The starting design is a 70-residue minibinder that lays its third helix and the following loop against a thioredoxin-like domain-containing protein from Actinomycetes. All structures and binding outcomes here are computed, not measured.

Target: MIETSNQYSGQDHTGQKTVRVRASELIGRSWLNTGEKSLDLQALRGKIVILDFWTLCCINCLHVLDELRPLEEEFSDVLVTVGVHSPKFEHEADPVALAAAVDRYDIKHPVLDDPELTTWQAYTARAWPTLVVIDPEGYIMAHLSGEGHVQGLTSLVRELVAEHEEKGTLHRGDGPYVPRP

Starting binder: NKIEDLLDDLLKRVDPKYRKYVLNLREYYRKHIEDTDDDDEINDIYDMIMLLEFYSDLGMDPSFKFKAPR

Predicted complex (target, then binder):
């Protein structure tokens, strides 16, 4: 399912902004790939954030992890990807299984462990995978289901970089966490 | 077919304590899914095969239920 680009928290054909939706806080059991730090939206302010709602045994989710890698590399100083692990099957909620999957799939970005689907529900995710883009001011810019969105995401990230650099709300540099080696 | 081949391969490789879960999945597939054209139902079978393989490799309890709505 693809939301139309005309319905992001952006501008219509007249140049007027649509209503902005504030991103909900990132709530879960624990964090992986953050050097044992919890992240919140305040710490992520100034970065473009992509939330990747995934589950460890989901073929389409694994395709999206791979699709995002070049984007994460290109925009490493302004973009933070956060995997939100959202179990589909009961055994996917096991934290040992999640840690093993993060290692096996070579996931280096932060992962929020969301075993009760709290953040999943707050972002109205309904399918695996779901991608949400949050701008440097903490507003939701896109809500996309399925794989195959990397070109559209790249265009959106470039627009957000240009906009927020001009506004002075973009913070280039390392993210608010210790990266996995 | 692909799913039958994957299930047959998995049966050869899993620890015996997981064998019944693979056989149950195969029976579920044959009874309810084999003739479907619903891609979500087919993807769930592939996901369940992945889950059984992943848990067998880790030596973990393979009992499971769906946790999120479909």
């Amino acid at each position: 399912m693809i939301e139309t680009s005309n319905q992001y928290s952006g501008q219509d054909h007249t140049g007027q902004k649509t209503v902005r939706v504030r991103a909900s806080e990132l709530i879960g059991r624990s964090w992986l790939n953050t050097g044992e730090k919890s992240l919140d939206l305040q710490a992520l302010r100034g970065k473009i954030v992509i939330l990747d709602f995934w589950t460890l045994c989901c073929i389409n989710c694994l395709h999206v992890l791979d699709e995002l890698r070049p984007l994460e590399e290109e925009f490493s100083d302004v973009l933070v990807t956060v995997g939100v692990h959202s179990p589909k099957f009961e055994h996917e909620a096991d934290p040992v299984a999640l840690a093993a999957a993060v290692d096996r799939y070579d996931i280096k970005h932060p992962v929020l462990d969301d075993p009760e689907l709290t953040t999943w529900q707050a972002y109205t995710a309904r399918a695996w995978p779901t991608l949400v883009v949050i701008d440097p001011e903490g507003y939701i810019m896109a809500h996309l289901s399925g794989e195959g969105h990397v070109q559209g995401l790249t265009s959106l990230v470039r627009e957000l970089v240009a906009e927020h650099e001009e506004k002075g709300t973009l913070h280039r540099g390392d993210g608010p966490y210790v990266p996995r080696p | 077919n692909k799913i039958e081949d994957l299930l047959d391969d998995l049966l050869k490789r899993v620890d015996p304590k997981y064998r019944k879960y693979v056989l149950n999945l195969r029976e579920y597939y044959r009874k309810h899914i084999e003739d479907t054209d619903d891609d979500d139902e087919i993807n769930d079978i592939y996901d369940m095969i992945m889950l059984l393989e992943f848990y067998s490799d880790l030596g973990m309890d393979p009992s499971f239920k769906f946790k999120a709505p479909r």

The helix sets Met48, Met50, Leu51 and Phe54 on a largely nonpolar surface that includes target Leu56, Cys57 and Phe89. Binder Asp44 and Asp47 form salt bridges with target Lys88, while the loop's backbone hydrogen-bonds to target Lys88, Glu90 and His91. Each mutant builds on the current lead, the best binder so far.

Q: What happens to binding with phenylalanine in place of Tyr55 and proline in place of Asp61?

A: Predicted binding rises sharply, and this mutant becomes the current lead. Both positions lose hydrogen bonds to target His91, but Phe55 keeps touching it and adds target Leu56 and Ala97. Better burial of the ring may help, as may a loop stiffened by proline.

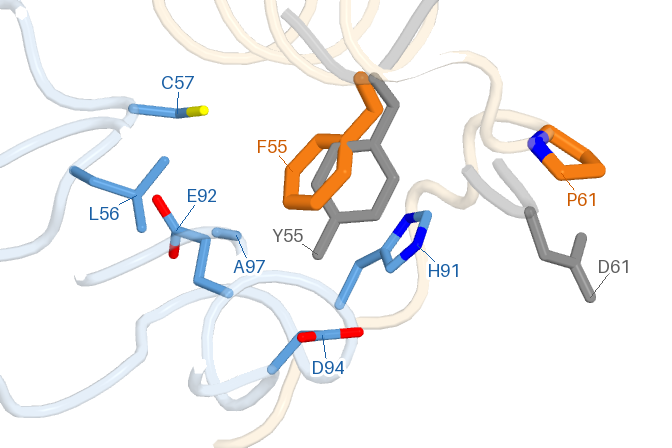
Phenylalanine in place of Tyr55 and proline in place of Asp61, with old side chains gray, new ones orange, and target residues including Leu56, His91 and Ala97 blue. These views use one predicted model apiece and draw its polar contacts as dashes; the text goes by what most predictions agree on, which may be fewer bonds.

Q: Does asparagine in place of Asp44, with methionine in place of Lys67, strengthen or weaken the complex?

A: It weakens the modelled complex. Position 44 trades its salt bridge with target Lys88 for a hydrogen bond, and position 67 lets go of target Pro115 and Leu117. Either loss could be responsible.

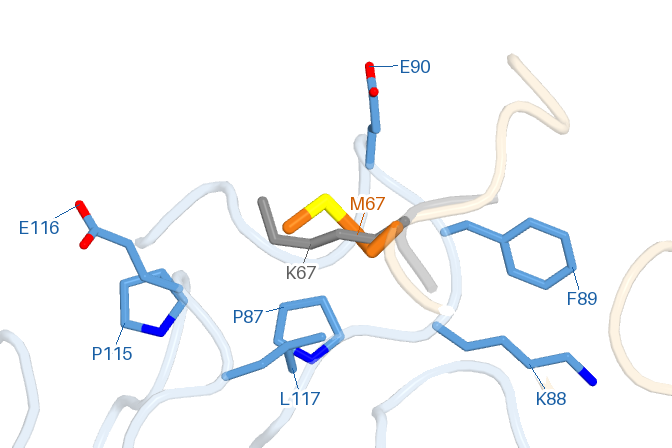
Methionine in place of Lys67, near target Lys88, Pro115 and Leu117.

Q: Do tyrosines in place of Phe54 and Phe66 affect binding?

A: They seem to: predicted binding weakens. Tyr54 hydrogen-bonds to the backbone of target Ala97 and Ala101 but leaves Ala100, while Tyr66 keeps the old partners. The new bonds may not repay the cost of taking a hydroxyl out of water.

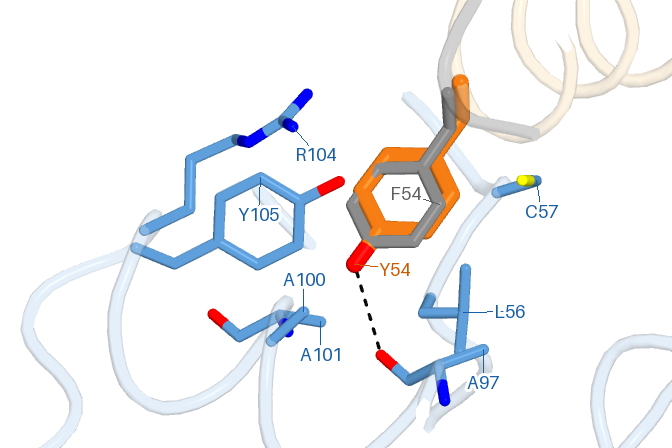
Tyrosine in place of Phe54, among target Ala97, Ala100 and Ala101.

Q: Could you help me understand how tryptophan in place of Tyr46 and valine in place of Phe66 affect recognition?

A: Recognition is expected to suffer. Trp46 reaches target Ile59, but Val66 loses target Lys88, and binder Asp47 and Met48 slip off target Phe89. Valine may be too small to support this patch.

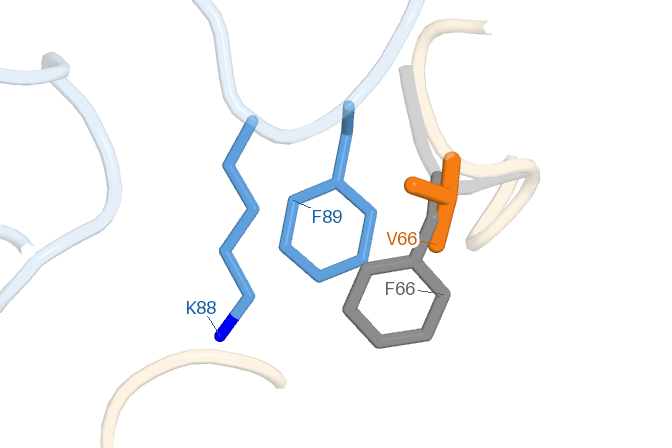
Valine in place of Phe66, beside target Lys88 and Phe89.

Q: How does a mutant with asparagine in place of Phe55 and proline in place of Lys67 compare with the current lead?

A: It is predicted to bind far more weakly. No reliable bound arrangement emerges, so only chemistry can suggest why. Asparagine removes a nonpolar ring, and proline lacks the backbone NH that Lys67 may donate to target Lys88.

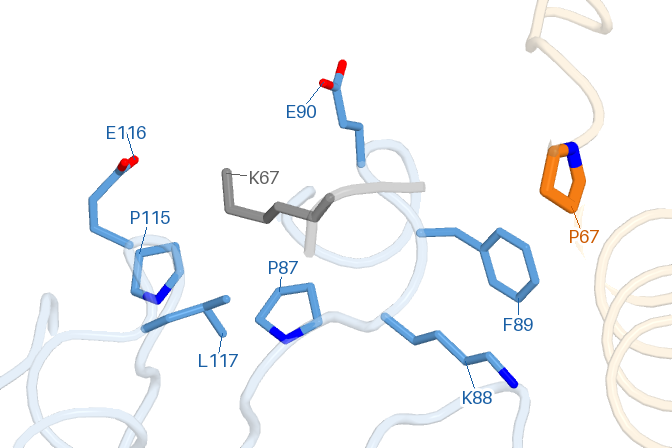
Proline in place of Lys67, overlaid on the earlier design's pose near target Lys88 and Glu90.

Q: Would a mutant with glutamate in place of Asp44 and isoleucine in place of Leu51 bind better or worse?

A: Worse, by prediction. Both salt bridges to target Lys88 disappear, although Ile51 still meets target Cys57 and Phe89. A longer acid or an earlier side-chain branch may disturb the fit even when charge and polarity are preserved.

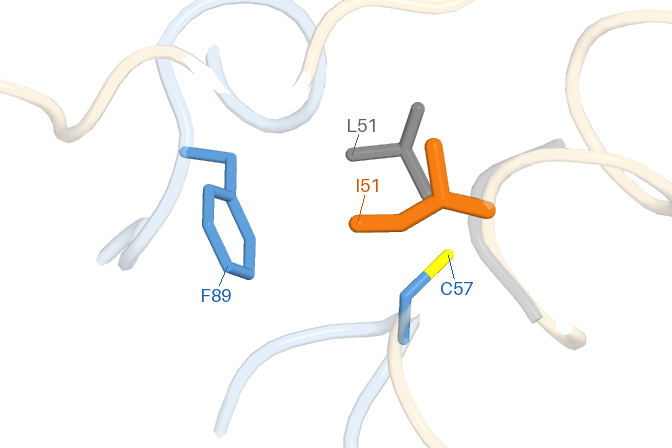
Isoleucine in place of Leu51, beside target Cys57 and Phe89.

Q: What happens to binding with leucine in place of Phe55 and methionine in place of Lys67?

A: Computed binding falls steeply. Leu55 keeps only target His91, and Met67 again misses target Pro115 and Leu117. The earlier Met67 mutant suffered less, which suggests that losing the ring at 55 is costly.

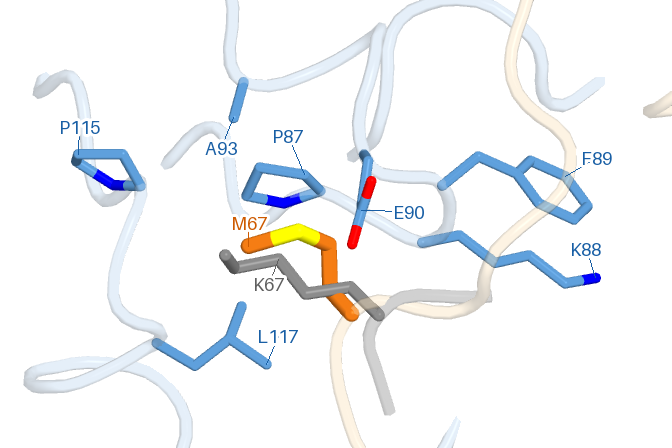
Methionine in place of Lys67, near target Phe89, Glu90 and Ala93.

Q: Does arginine in place of Phe55, with proline in place of Phe66, strengthen or weaken the complex?

A: It greatly weakens the predicted complex, leaving the binder's placement uncertain. Arginine plausibly clashes with the nonpolar character of target Leu56 and Ala97, while proline removes the ring that lies against target Lys88 and Phe89.

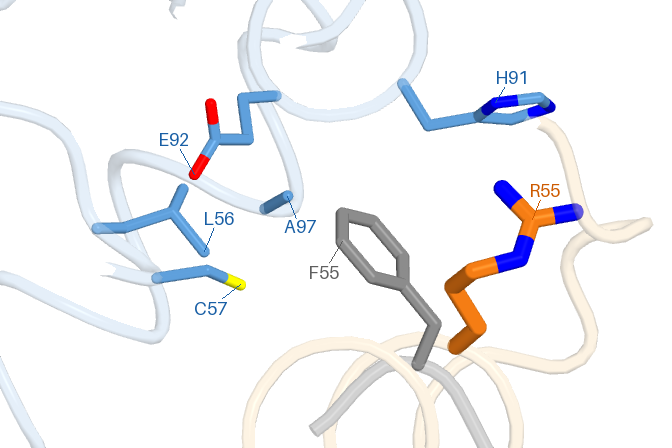
Arginine in place of Phe55, with target Leu56, His91 and Ala97.

Q: Do aspartate in place of Asn43 and isoleucine in place of Ala68 affect binding?

A: They appear to: predicted binding improves, and both join the current lead. Ile68 rests on target Leu117, which alanine only grazes, while Asp43 just brushes target Asn60. The added nonpolar contact is the likelier explanation, though neither mutation is tested alone.

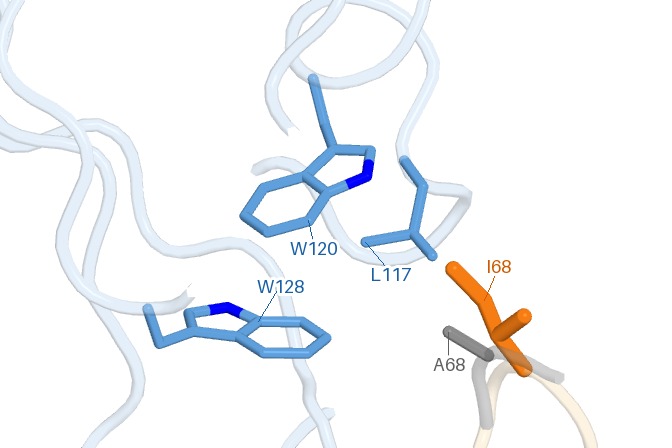
Isoleucine in place of Ala68, near target Leu117, Trp120 and Trp128.

Q: Can you explain what phenylalanine in place of Ile45 and alanine in place of Leu52 do to recognition?

A: Modelled recognition improves, and the current lead takes on both mutations. Neither position holds a steady contact with the target before or after, so the contacts do not explain the gain.

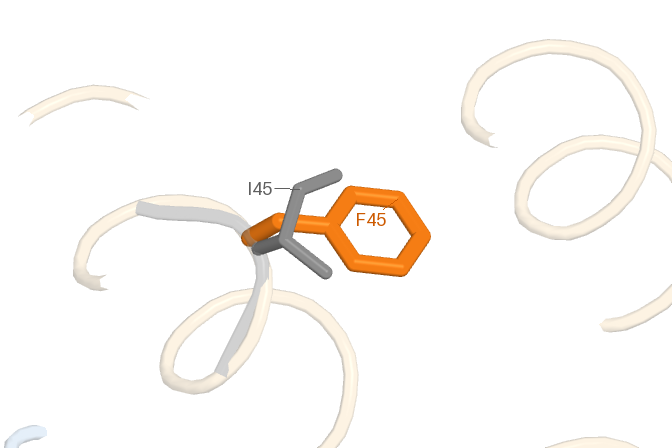
Phenylalanine in place of Ile45, with no target residue close enough to draw.

Q: How does a mutant with methionine in place of Asp47 and tryptophan in place of Phe66 compare with the current lead?

A: It is expected to bind more weakly. Trp66 keeps the old partners, but Met47 gives up the salt bridge to target Lys88 and the hydrogen bond to the backbone of target Ile59. Packing alone seems a poor substitute for these polar links.

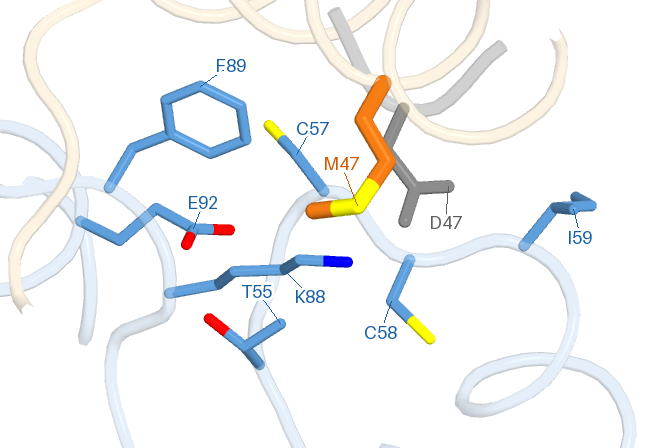
Methionine in place of Asp47, among target Ile59, Lys88 and Phe89.

Q: Would a mutant with leucines in place of Phe55 and Lys67 bind the target better or worse than the current lead?

A: Far worse, by prediction. Leu55 again touches only target His91. Leu67 meets just target Phe89, losing hydrogen bonds to target Lys88 and Pro115 and the current lead's salt bridge to target Glu116. Helix and loop probably both lose grip.

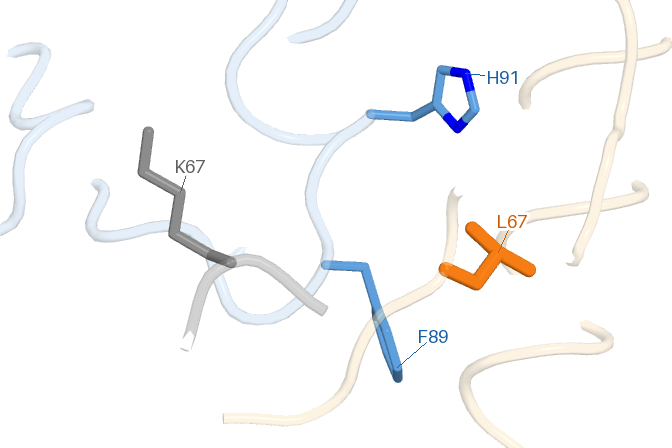
Leucine in place of Lys67, near target Phe89 and His91, with the old binder overlaid on the new pose.

Q: What happens to binding with tyrosine in place of Phe55 and alanine in place of Ile68?

A: It is predicted to drop. Tyr55 keeps the ring's packing and regains its hydrogen bond to target His91, whereas Ala68 loses target Leu117. That points toward position 68, although burying the hydroxyl could also carry a cost.

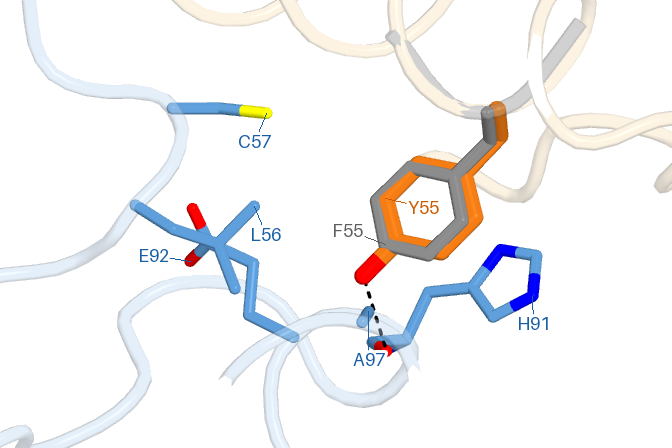
Tyrosine in place of Phe55, among target Leu56, Cys57, His91 and Ala97.

Q: Does threonine in place of Asp47, with tyrosine in place of Leu58, strengthen or weaken the complex?

A: It severely weakens the computed complex, and no trustworthy structure results. Threonine cannot form a salt bridge with target Lys88, and tyrosine may be too bulky for leucine's spot against target Ala97 and Ala100.

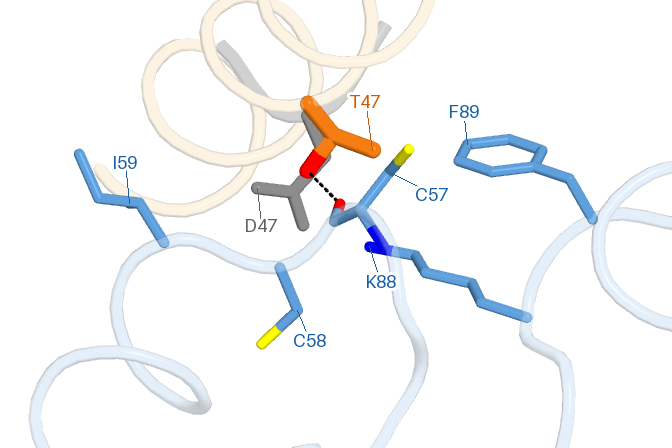
Threonine in place of Asp47, with target Ile59, Lys88 and Phe89.

Q: Do phenylalanine in place of Met48 and glutamate in place of Phe54 affect binding?

A: They seem to: predicted binding is much weaker. Phe48 still touches target Phe89. Glu54 makes polar bonds with target Arg104 and Tyr105 but abandons target Ala97, Ala100 and Ala101, and binder Phe55 and Leu58 lose some packing too. The new bonds apparently cannot replace that nonpolar coverage.

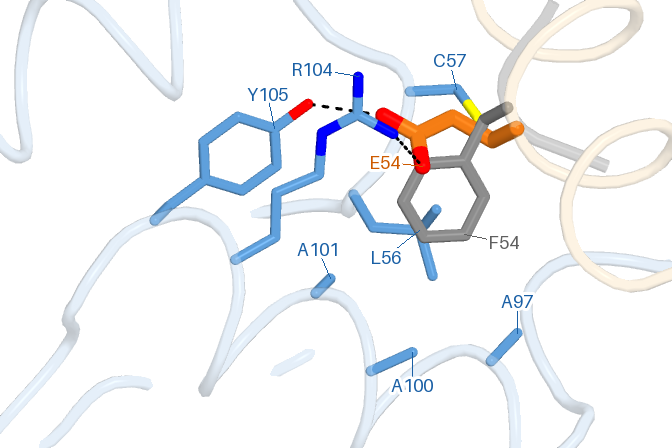
Glutamate in place of Phe54, near target Ala101, Arg104 and Tyr105.

Q: Could you help me see how methionine in place of Leu51 and leucine in place of Ile68 affect recognition?

A: Predicted recognition is essentially the same, so the current lead stays. Met51 keeps target Cys57 and Phe89 and adds Glu92, while Leu68 still covers target Leu117. These similarly sized nonpolar residues seem to do the same jobs.

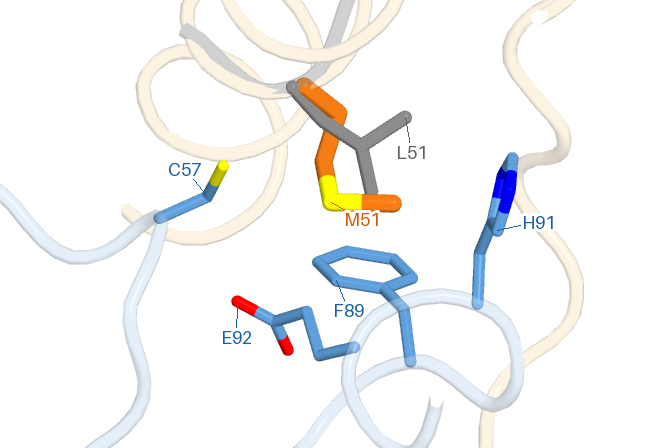
Methionine in place of Leu51, beside target Cys57, Phe89 and Glu92.

The best design overall is: NKIEDLLDDLLKRVDPKYRKYVLNLREYYRKHIEDTDDDDEIDDFYDMIMLAEFFSDLGMPPSFKFKIPR

It carries the new residues Asp43, Phe45, Ala52, Phe55, Pro61 and Ile68. Its interface is modelled with confidence, and it is predicted to bind far better than the starting design.

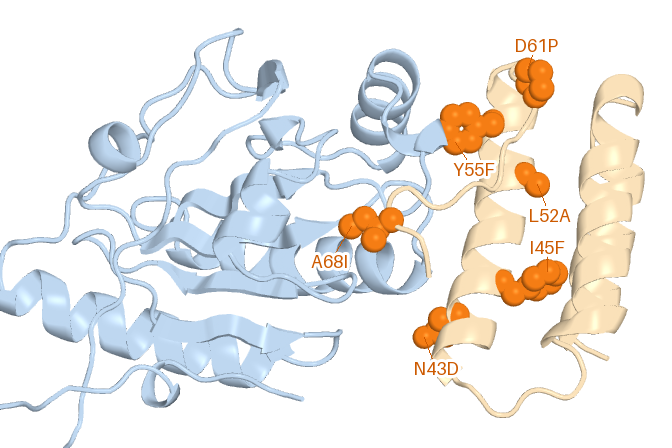
The final complex, with the target pale blue, the binder pale orange and side chains that differ from the start as orange spheres.

Against this target, the predictions favor a helix with phenylalanines at 54 and 55, covering target Leu56, Cys57 and the nearby alanines, supported by nonpolar residues at binder positions 48, 50, 51 and 58. They also favor aspartates at 44 and 47 to pair with target Lys88. In the binder's loop, they prefer Phe66 against target Lys88 and Phe89, Lys67 linking to target Lys88, Pro115 and Glu116, and isoleucine or leucine at 68 against target Leu117.

Because the mutations come in pairs, each single preference is an inference. The predictions argue against smaller or polar replacements for the rings at 54 and 55, neutral residues at 44, 47 or 67, and proline at 66 or 67. An added hydrogen bond or salt bridge appears to be a poor trade when it leaves the target's nonpolar surface uncovered.